# A minibinder along the edge strand of a Ferrovibrio thioesterase

The surface covered by the binder consisted of an exposed β-strand, a neighbouring helix and the loops around them, on a thioesterase family protein from Ferrovibrio sp. The 67-residue minibinder laid one of its own strands alongside the target's, with a helix and loop contacting the target on either side. All structures and binding outcomes here came from a prediction model, and none was measured.

Target sequence: MARLPQFDDMPDGLLRILRRRVPAKWIDHNGHMNVAAYLAAFDAGICRFCNGYGIGPLQKPVSGRTIYVGEAHLVYRREIQRDAAIEIGLQLLGLTDRRLRVFLSMYETGEAQPAAYNEQLAVCVDTSTHRPAPWPEAAAARLEALRLHHASLPMPRHAGRGIQSPEAVAKPVPAAQ

Starting binder: SLAEIKRFLRSGPRSFPDLRPVEIRASADGPVTPPSDADGEVHLTVRNERGTDRTPLDIVEEVLARD

Computed backbone of the complex, before any changes:
């Protein structure tokens, strides 16, 4: 039985996928986290999310499924200082039988406003055919539960910026309310 | 240029306030500027055009490793 990462919610309802200190190797000579390091932190959080939901590297040898991230769009809002602690929250914006759209927000611990955003559009792929394929069955159920859990969250104002192919992903909560 | 992209990726985002959004592609074709933000926020777009399981971080690290 594989052990999976577990997550709690942030105060604003986002799934907390990472909490860690910023290591010295992520800091530029001016004492701020460099641009590439933001991606490293987001990737660590995404990897934990995927493993926790049955769609990550831990499951790949058995599931025969991997994830292709087709697009990622980052928005940098403020610098993160040396010795900071960070947290990353995830909102599932869209889910189909083989695609997902997530919006990530990075906070310095204790700050109310995010320091950065990252929106990703990804597809589940069969490792033998290299073609899109449905999520593993158990993972699909867990992802649907997450979609429903997040359905009441507001759409982030930065969502959809820079992402070129959003129509391949089912829209979250209907705008026709 | 590649040198400008490397400096951007290795610097804090506010060190380059005039920098246009940067797009980095899996194919290594060099960047295409994504939409600018009227709020002056810095943007980075990473596209996986080759259909691989490389992460956005993997793509950025390839750019940093180029000569």
């Amino acid at each position: 039985m594989a052990r999976l990462p577990q997550f709690d919610d942030m105060p604003d309802g986002l799934l907390r996928i990472l909490r860690r200190r910023v290591p010295a190797k992520w800091i530029d000579h001016n004492g701020h986290m460099n641009v590439a390091a933001y991606l490293a932190a987001f990737d660590a959080g995404i990897c934990r999310f995927c493993n926790g939901y049955g769609i990550g590297p831990l499951q790949k040898p058995v599931s025969g499924r991997t994830i292709y991230v087709g697009e990622a769009h980052l928005v940098y809002r403020r610098e993160i200082q040396r010795d900071a602690a960070i947290e990353i929250g995830l909102q599932l914006l869209g889910l189909t039988d083989r695609r997902l759209r997530v919006f990530l927000s990075m906070y310095e611990t204790g700050e109310a406003q995010p320091a950065a955003y990252n929106e990703q559009l990804a597809v589940c792929v069969d490792t033998s055919t290299h073609r899109p394929a449905p999520w593993p069955e158990a993972a699909a159920a867990r992802l649907e539960a997450l979609r429903l859990h997040h359905a009441s969250l507001p759409m982030p104002r930065h969502a959809g910026r820079g992402i070129q192919s959003p129509e391949a992903v089912a829209k979250p909560v209907p705008a026709a309310q | 240029s590649l040198a400008e992209i490397k400096r951007f990726l290795r610097s804090g985002p506010r060190s380059f306030p005039d920098l246009r959004p940067v797009e980095i592609r899996a194919s290594a074709d060099g960047p295409v500027t994504p939409p600018s933000d009227a709020d002056g926020e810095v943007h980075l777009t990473v596209r996986n055009e080759r259909g691989t399981d490389r992460t956005p971080l993997d793509i950025v690290e390839e750019v940093l490793a180029r000569d």

Each variant was made from the best design so far, the incumbent, and compared with it. All mutations were in the binder.

## The loop after the first helix

Per the model, p.Ser11Asn/p.Arg14Gln probably lowered affinity for the target. Binder Ser11 had made a backbone hydrogen bond with target Val35, while Arg14 had hydrogen-bonded to the backbone of target Arg77 and both packed against and bonded to Glu79. The variant could not be placed reliably. Glutamine's shorter reach and lack of charge may have mattered beside that glutamate, but the two mutations could not be separated.

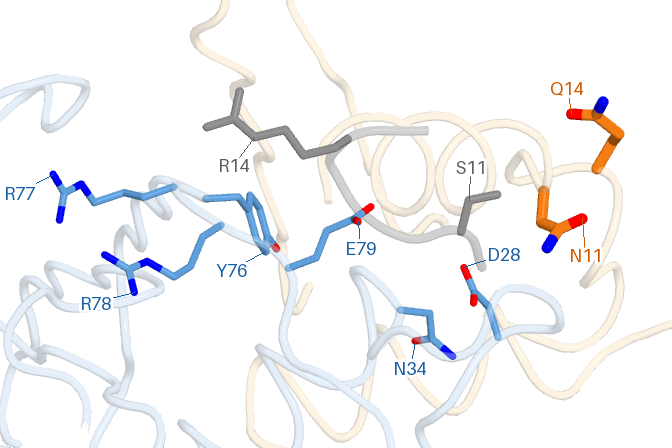
The p.Ser11Asn/p.Arg14Gln variant laid onto the earlier pose near target Asp28, Asn34, Arg77 and Glu79, with old side chains in gray, new ones in orange and target residues in blue. In every panel, a dashed line is a polar contact in that particular model; the text goes by what most predictions agree on, which may be fewer bonds.

## The second helix and the pairing strand

The predicted outcome of p.Pro56Phe for engagement of the target was a loss. Pro56, in the binder's second helix, had rested on target Val69 and Ala72, and with phenylalanine there no dependable complex emerged. A site that suited proline's compact ring probably lacked room for a large aromatic one.

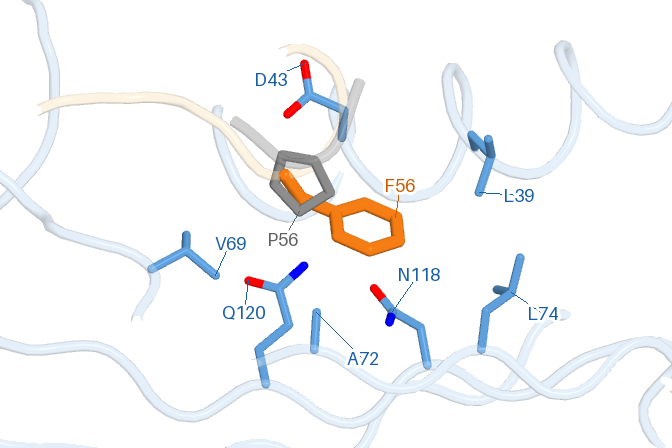
Binder p.Pro56Phe with target Leu39, Val69, Ala72 and Leu74.

The model said that p.Leu44Ala weakened the interface. Leu44, on the pairing strand, had made a backbone hydrogen bond with target Leu74 and packed against Leu39, Leu74 and Tyr76. Alanine can make the same backbone bond, yet the pose became uncertain, which suggested that leucine's hydrophobic bulk helped hold the strand in place.

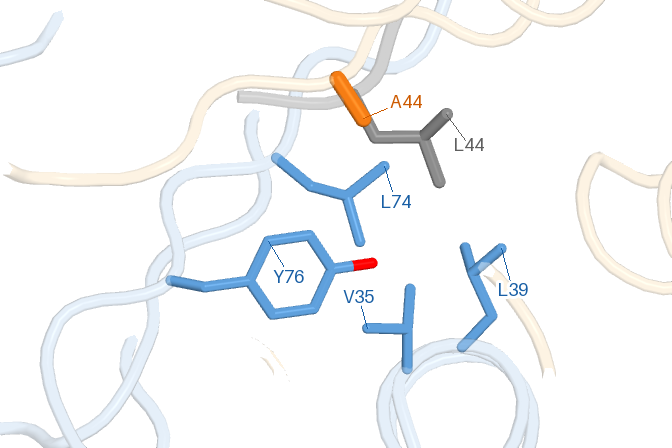
Binder p.Leu44Ala beside target Val35, Leu39, Leu74 and Tyr76.

The computed effect of p.Leu44Glu/p.Thr52Gly on binding was strongly negative, and the binder had no well-defined position. Thr52 had only grazed target Tyr68, whereas Leu44 had sat among nonpolar side chains. A carboxylate there would be costly to strip of water, making Glu44 the likelier cause, although glycine could also have loosened the loop.

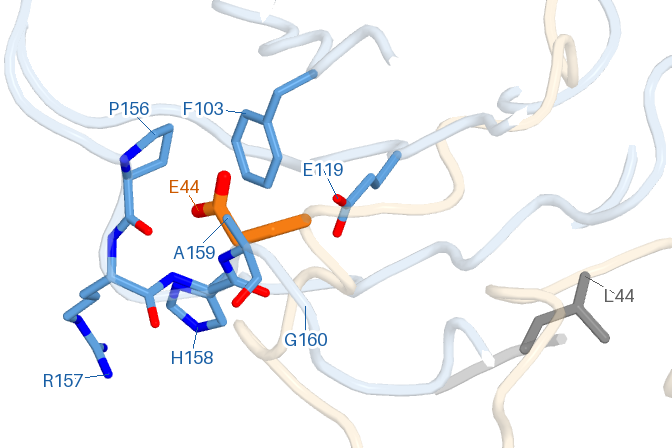
The p.Leu44Glu mutation laid onto the earlier pose, with target Phe103, Glu119 and Pro156 through Gly160 drawn.

Predicted affinity after p.Val42Ile was essentially unchanged. Like valine, isoleucine packed on target Tyr76 and kept the backbone hydrogen bond to it, though binder Leu44 lost touch with target Leu39. Both residues are β-branched and suit a strand, and the extra carbon brought no evident gain. The incumbent kept Val42.

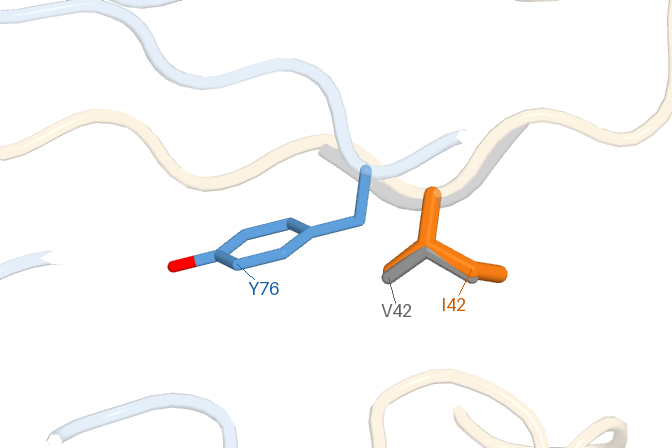
Binder p.Val42Ile next to target Tyr76.

## The loops at either end of the interface

The pair p.Pro34Lys/p.Asp53Glu probably improved binding, according to the prediction. Binder position 34 had no persistent target contact with either residue. Asp53, in the loop before the second helix, had formed a salt bridge with target Lys60 and packed on Tyr68. Glu53 kept both and added packing and a hydrogen bond with Thr66, plausibly through its longer reach. Contacts between binder Leu44, Gly51 and Thr55 and target Leu74, Tyr68 and Asp43, respectively, were lost. Neither mutation was tested alone, and both passed into the new incumbent.

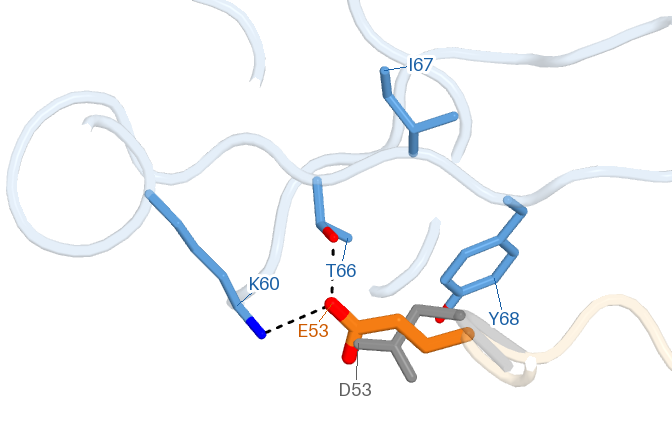
Binder p.Asp53Glu among target Lys60, Thr66, Ile67 and Tyr68.

Per the model, p.Arg10Gln/p.Pro13Arg probably reduced affinity. Binder Arg10 had only brushed target Asp28 and Asn34, but Pro13 had nestled against Val35, Tyr38, Tyr76 and Glu79. Neither replacement held a lasting contact, and the binder shifted. Its Leu44 and Thr55 regained their packing, while Leu9 and Ser11 lost their backbone hydrogen bonds to the target's Val35–Ala36 segment. Proline both stiffens a loop and fits well against aromatic rings, so its removal was the more plausible explanation.

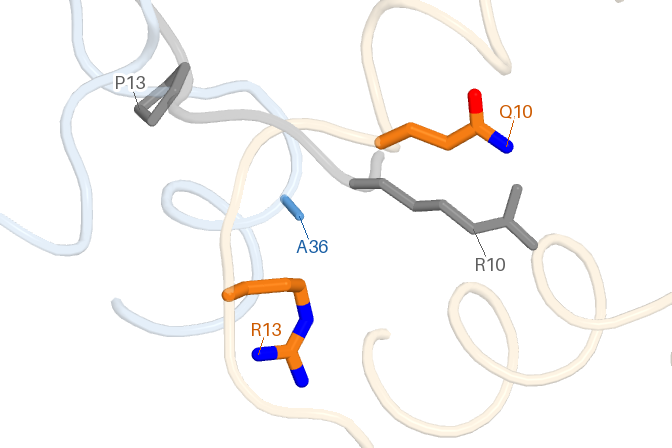
The p.Arg10Gln/p.Pro13Arg mutations near target Ala36, with the old binder laid onto the new pose.

## The two helices and the flanking loops

For p.Leu9Trp/p.Pro56Tyr, the modelled outcome was a large loss of engagement. Binder Leu9 had made backbone hydrogen bonds to target Val35 and Ala36, and Pro56 had packed on Val69 and Ala72. No trustworthy pose remained. Tyrosine probably crowded position 56 as phenylalanine seemed to, while the tryptophan's share in the loss stayed unknown.

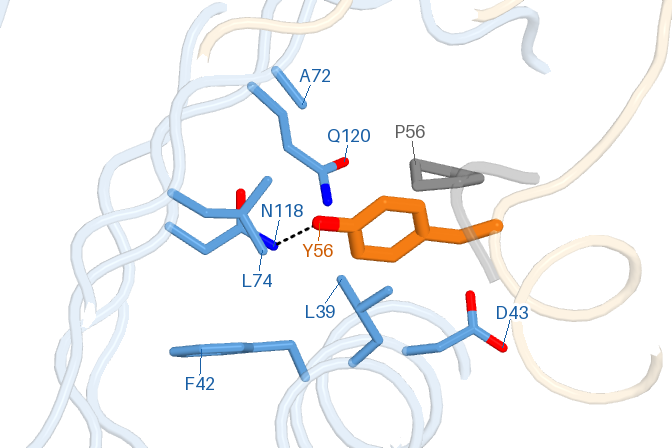
Binder p.Pro56Tyr surrounded by target Leu39, Phe42, Asp43, Ala72 and Leu74.

The model indicated that p.Arg14His/p.Asp37Gln left the interface about as strong as before. Binder position 37 stayed out of regular contact. His14 retained arginine's backbone hydrogen bond and packing with target Glu79 and also lay against Arg77 and Arg78. A full positive charge therefore seemed dispensable here, which weakened the charge explanation for the earlier glutamine variant. Neither mutation was carried forward.

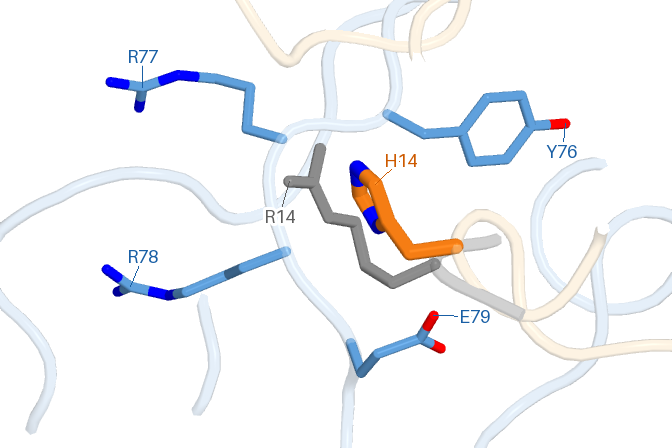
Binder p.Arg14His alongside target Tyr76, Arg77, Arg78 and Glu79.

## Along the pairing strand and into the next loop

The predicted effect of p.Glu41Ser/p.Leu44Asp on binding was sharply negative. Binder Glu41 had packed on target Val75, formed a salt bridge with Arg77 and hydrogen-bonded to His158. Leu44 had been packing on Leu39 and Tyr76. The model could not settle on a pose, perhaps because the variant both removed an ion pair and put a charge into a hydrophobic patch.

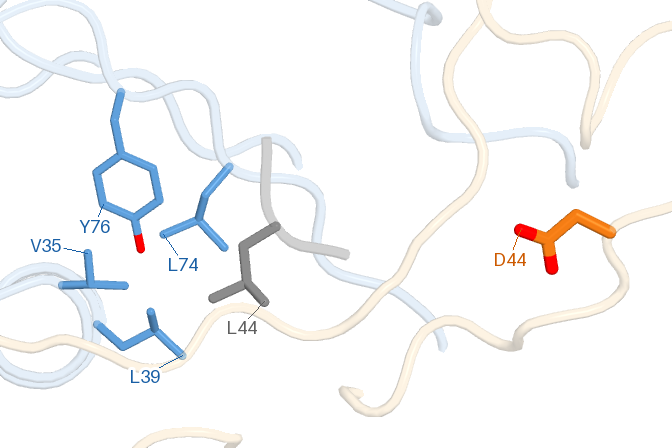
The p.Leu44Asp mutation laid onto the earlier pose beside target Val35, Leu39, Leu74 and Tyr76.

Computed affinity after p.Arg47Gln/p.Asn48Asp was greatly reduced, with the binder's placement left in doubt. Its Arg47 had formed a salt bridge with target Glu71, and Asn48 had hydrogen-bonded to the backbones of Val69 and Gly70. Glutamine cannot form that ion pair, and aspartate lacks asparagine's side-chain donor. Together they also made this strand end more negative beside Glu71, so either or both could have been responsible.

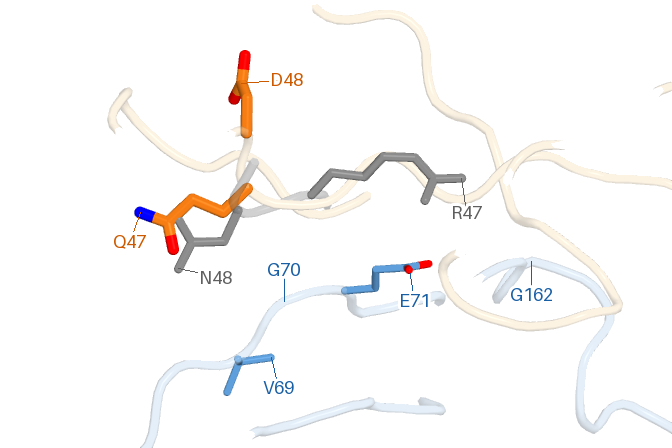
The p.Arg47Gln/p.Asn48Asp variant laid onto the earlier pose near target Val69, Gly70 and Glu71.

In the prediction, p.Thr52Asp probably improved binding, and it joined the incumbent. The contacts did not explain the gain. Aspartate, like threonine, only skimmed target Tyr68, and binder Asn48 lost its hydrogen bond to Val69 and its packing on Gly70. Aspartate often stabilises turns, so an effect on the loop's shape was possible.

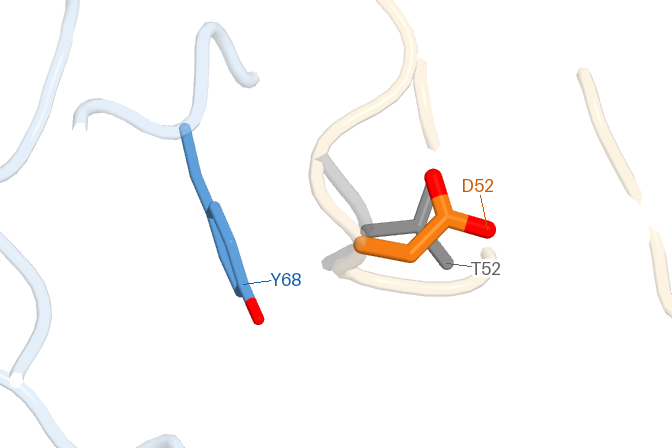
Binder p.Thr52Asp near target Tyr68.

Per the model, p.Arg10Pro/p.Gly51Val probably lowered affinity by a wide margin, leaving no credible pose. Both original residues had been at the fringe, binder Arg10 by target Asp28 and Asn34, and Gly51 by Tyr68. The cause may have been conformational, since proline disrupts helical hydrogen bonding and valine cannot easily adopt many of the loop angles open to glycine.

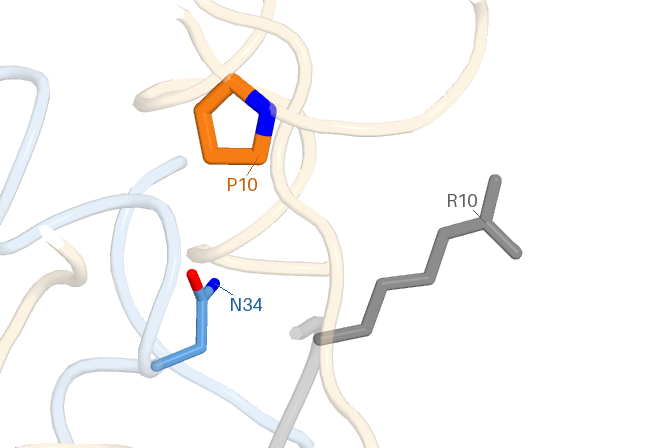
The p.Arg10Pro mutation laid onto the earlier pose by target Asn34.

The predicted outcome of p.Glu41Arg/p.Arg47Trp was a severe loss of engagement. In this incumbent, binder Glu41 packed on target Val75, while Arg47 paired with Glu71 and lay against Gln164. The variant gave no convincing complex. Arg41 would have brought a positive charge near target Arg77, and tryptophan could not have kept the salt bridge to Glu71, but their separate costs were unresolved.

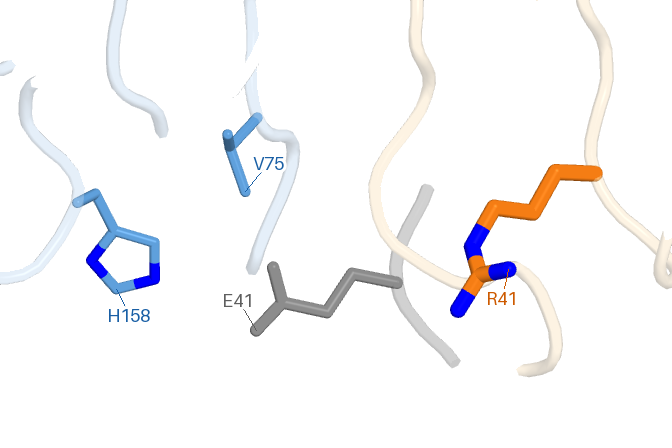
The p.Glu41Arg mutation laid onto the earlier pose next to target Val75 and His158.

## The binder's scaffold and the loop by target Glu79

The model said that p.Pro21Arg/p.Pro31Val strengthened the interface, and both mutations entered the incumbent. Neither position, one in the binder's first strand and one in a loop, touched the target consistently before or after. Target Leu39 exchanged its contact with binder Leu44 for one with Pro56. Replacing the prolines may have relaxed the fold, particularly by restoring a backbone NH to the strand, but the contacts offered no clear reason.

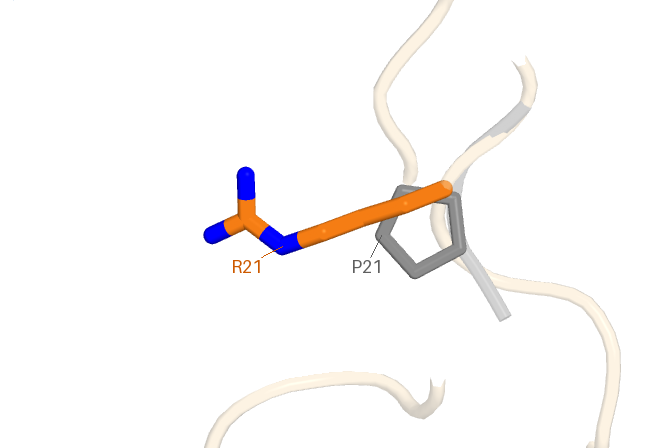
Binder p.Pro21Arg, with no target residue close enough to be drawn.

The computed effect of p.Arg14Lys on binding was roughly neutral. Lysine reproduced arginine's hydrogen bond to the backbone of target Arg77, along with the packing and backbone bond to Glu79. One long, basic side chain apparently served as well as the other, and the incumbent retained Arg14.

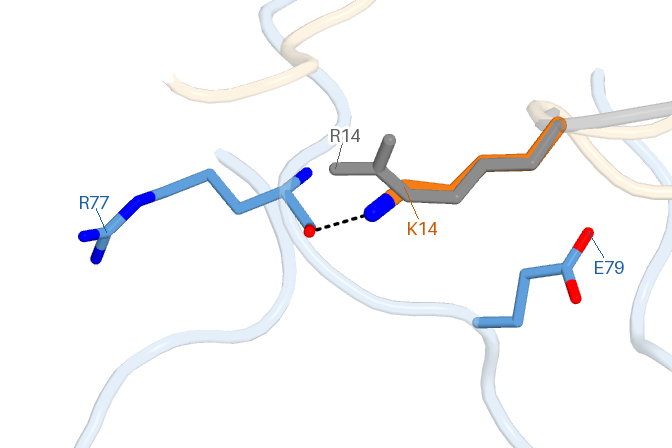
Binder p.Arg14Lys with target Arg77 and Glu79.

## The whole interface

The best design carried p.Pro21Arg/p.Pro31Val/p.Pro34Lys/p.Thr52Asp/p.Asp53Glu. Its predicted binding was far better than that of the starting binder, and its interface was modelled with confidence.

Final binder: SLAEIKRFLRSGPRSFPDLRRVEIRASADGVVTKPSDADGEVHLTVRNERGDERTPLDIVEEVLARD

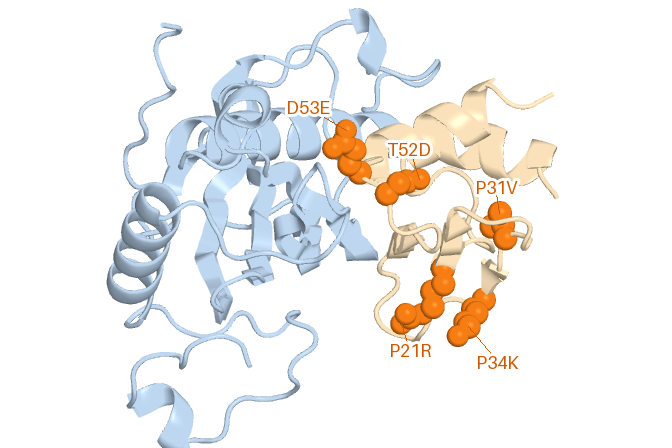
The final complex, with the target in pale blue, the binder in pale orange and the side chains that differ from the start as orange spheres.

The predictions favored a binder that paired its backbone with target Gly70, Ala72, Leu74 and Tyr76, through positions 48, 46, 44 and 42. Valine or isoleucine suited position 42. Leucine was preferred at 44, although its packing contacts had faded in the final model, and variants with alanine or an acid there all fared worse. On the flanks, the models favored compact prolines at 13, against target Val35, Tyr38 and Tyr76, and at 56, against Leu39, Val69 and Ala72. Binder Phe8, Leu57 and Val60 added nonpolar cover over target Val35 and Leu39, but were never varied.

Around this core, the predictions favored complementary charges: binder Glu41 by target Arg77, Arg47 by Glu71, and Glu53 reaching Lys60 and Thr66, though this evidence came from paired mutations. Position 14 accepted arginine, lysine or histidine, aspartate was preferred to threonine at 52, and replacing prolines away from the interface accompanied predicted gains. The models argued for avoiding aromatics at 56, small or charged residues at 44, loss of the flanking ion pairs, and mutations likely to strain the first helix or the loop at Gly51.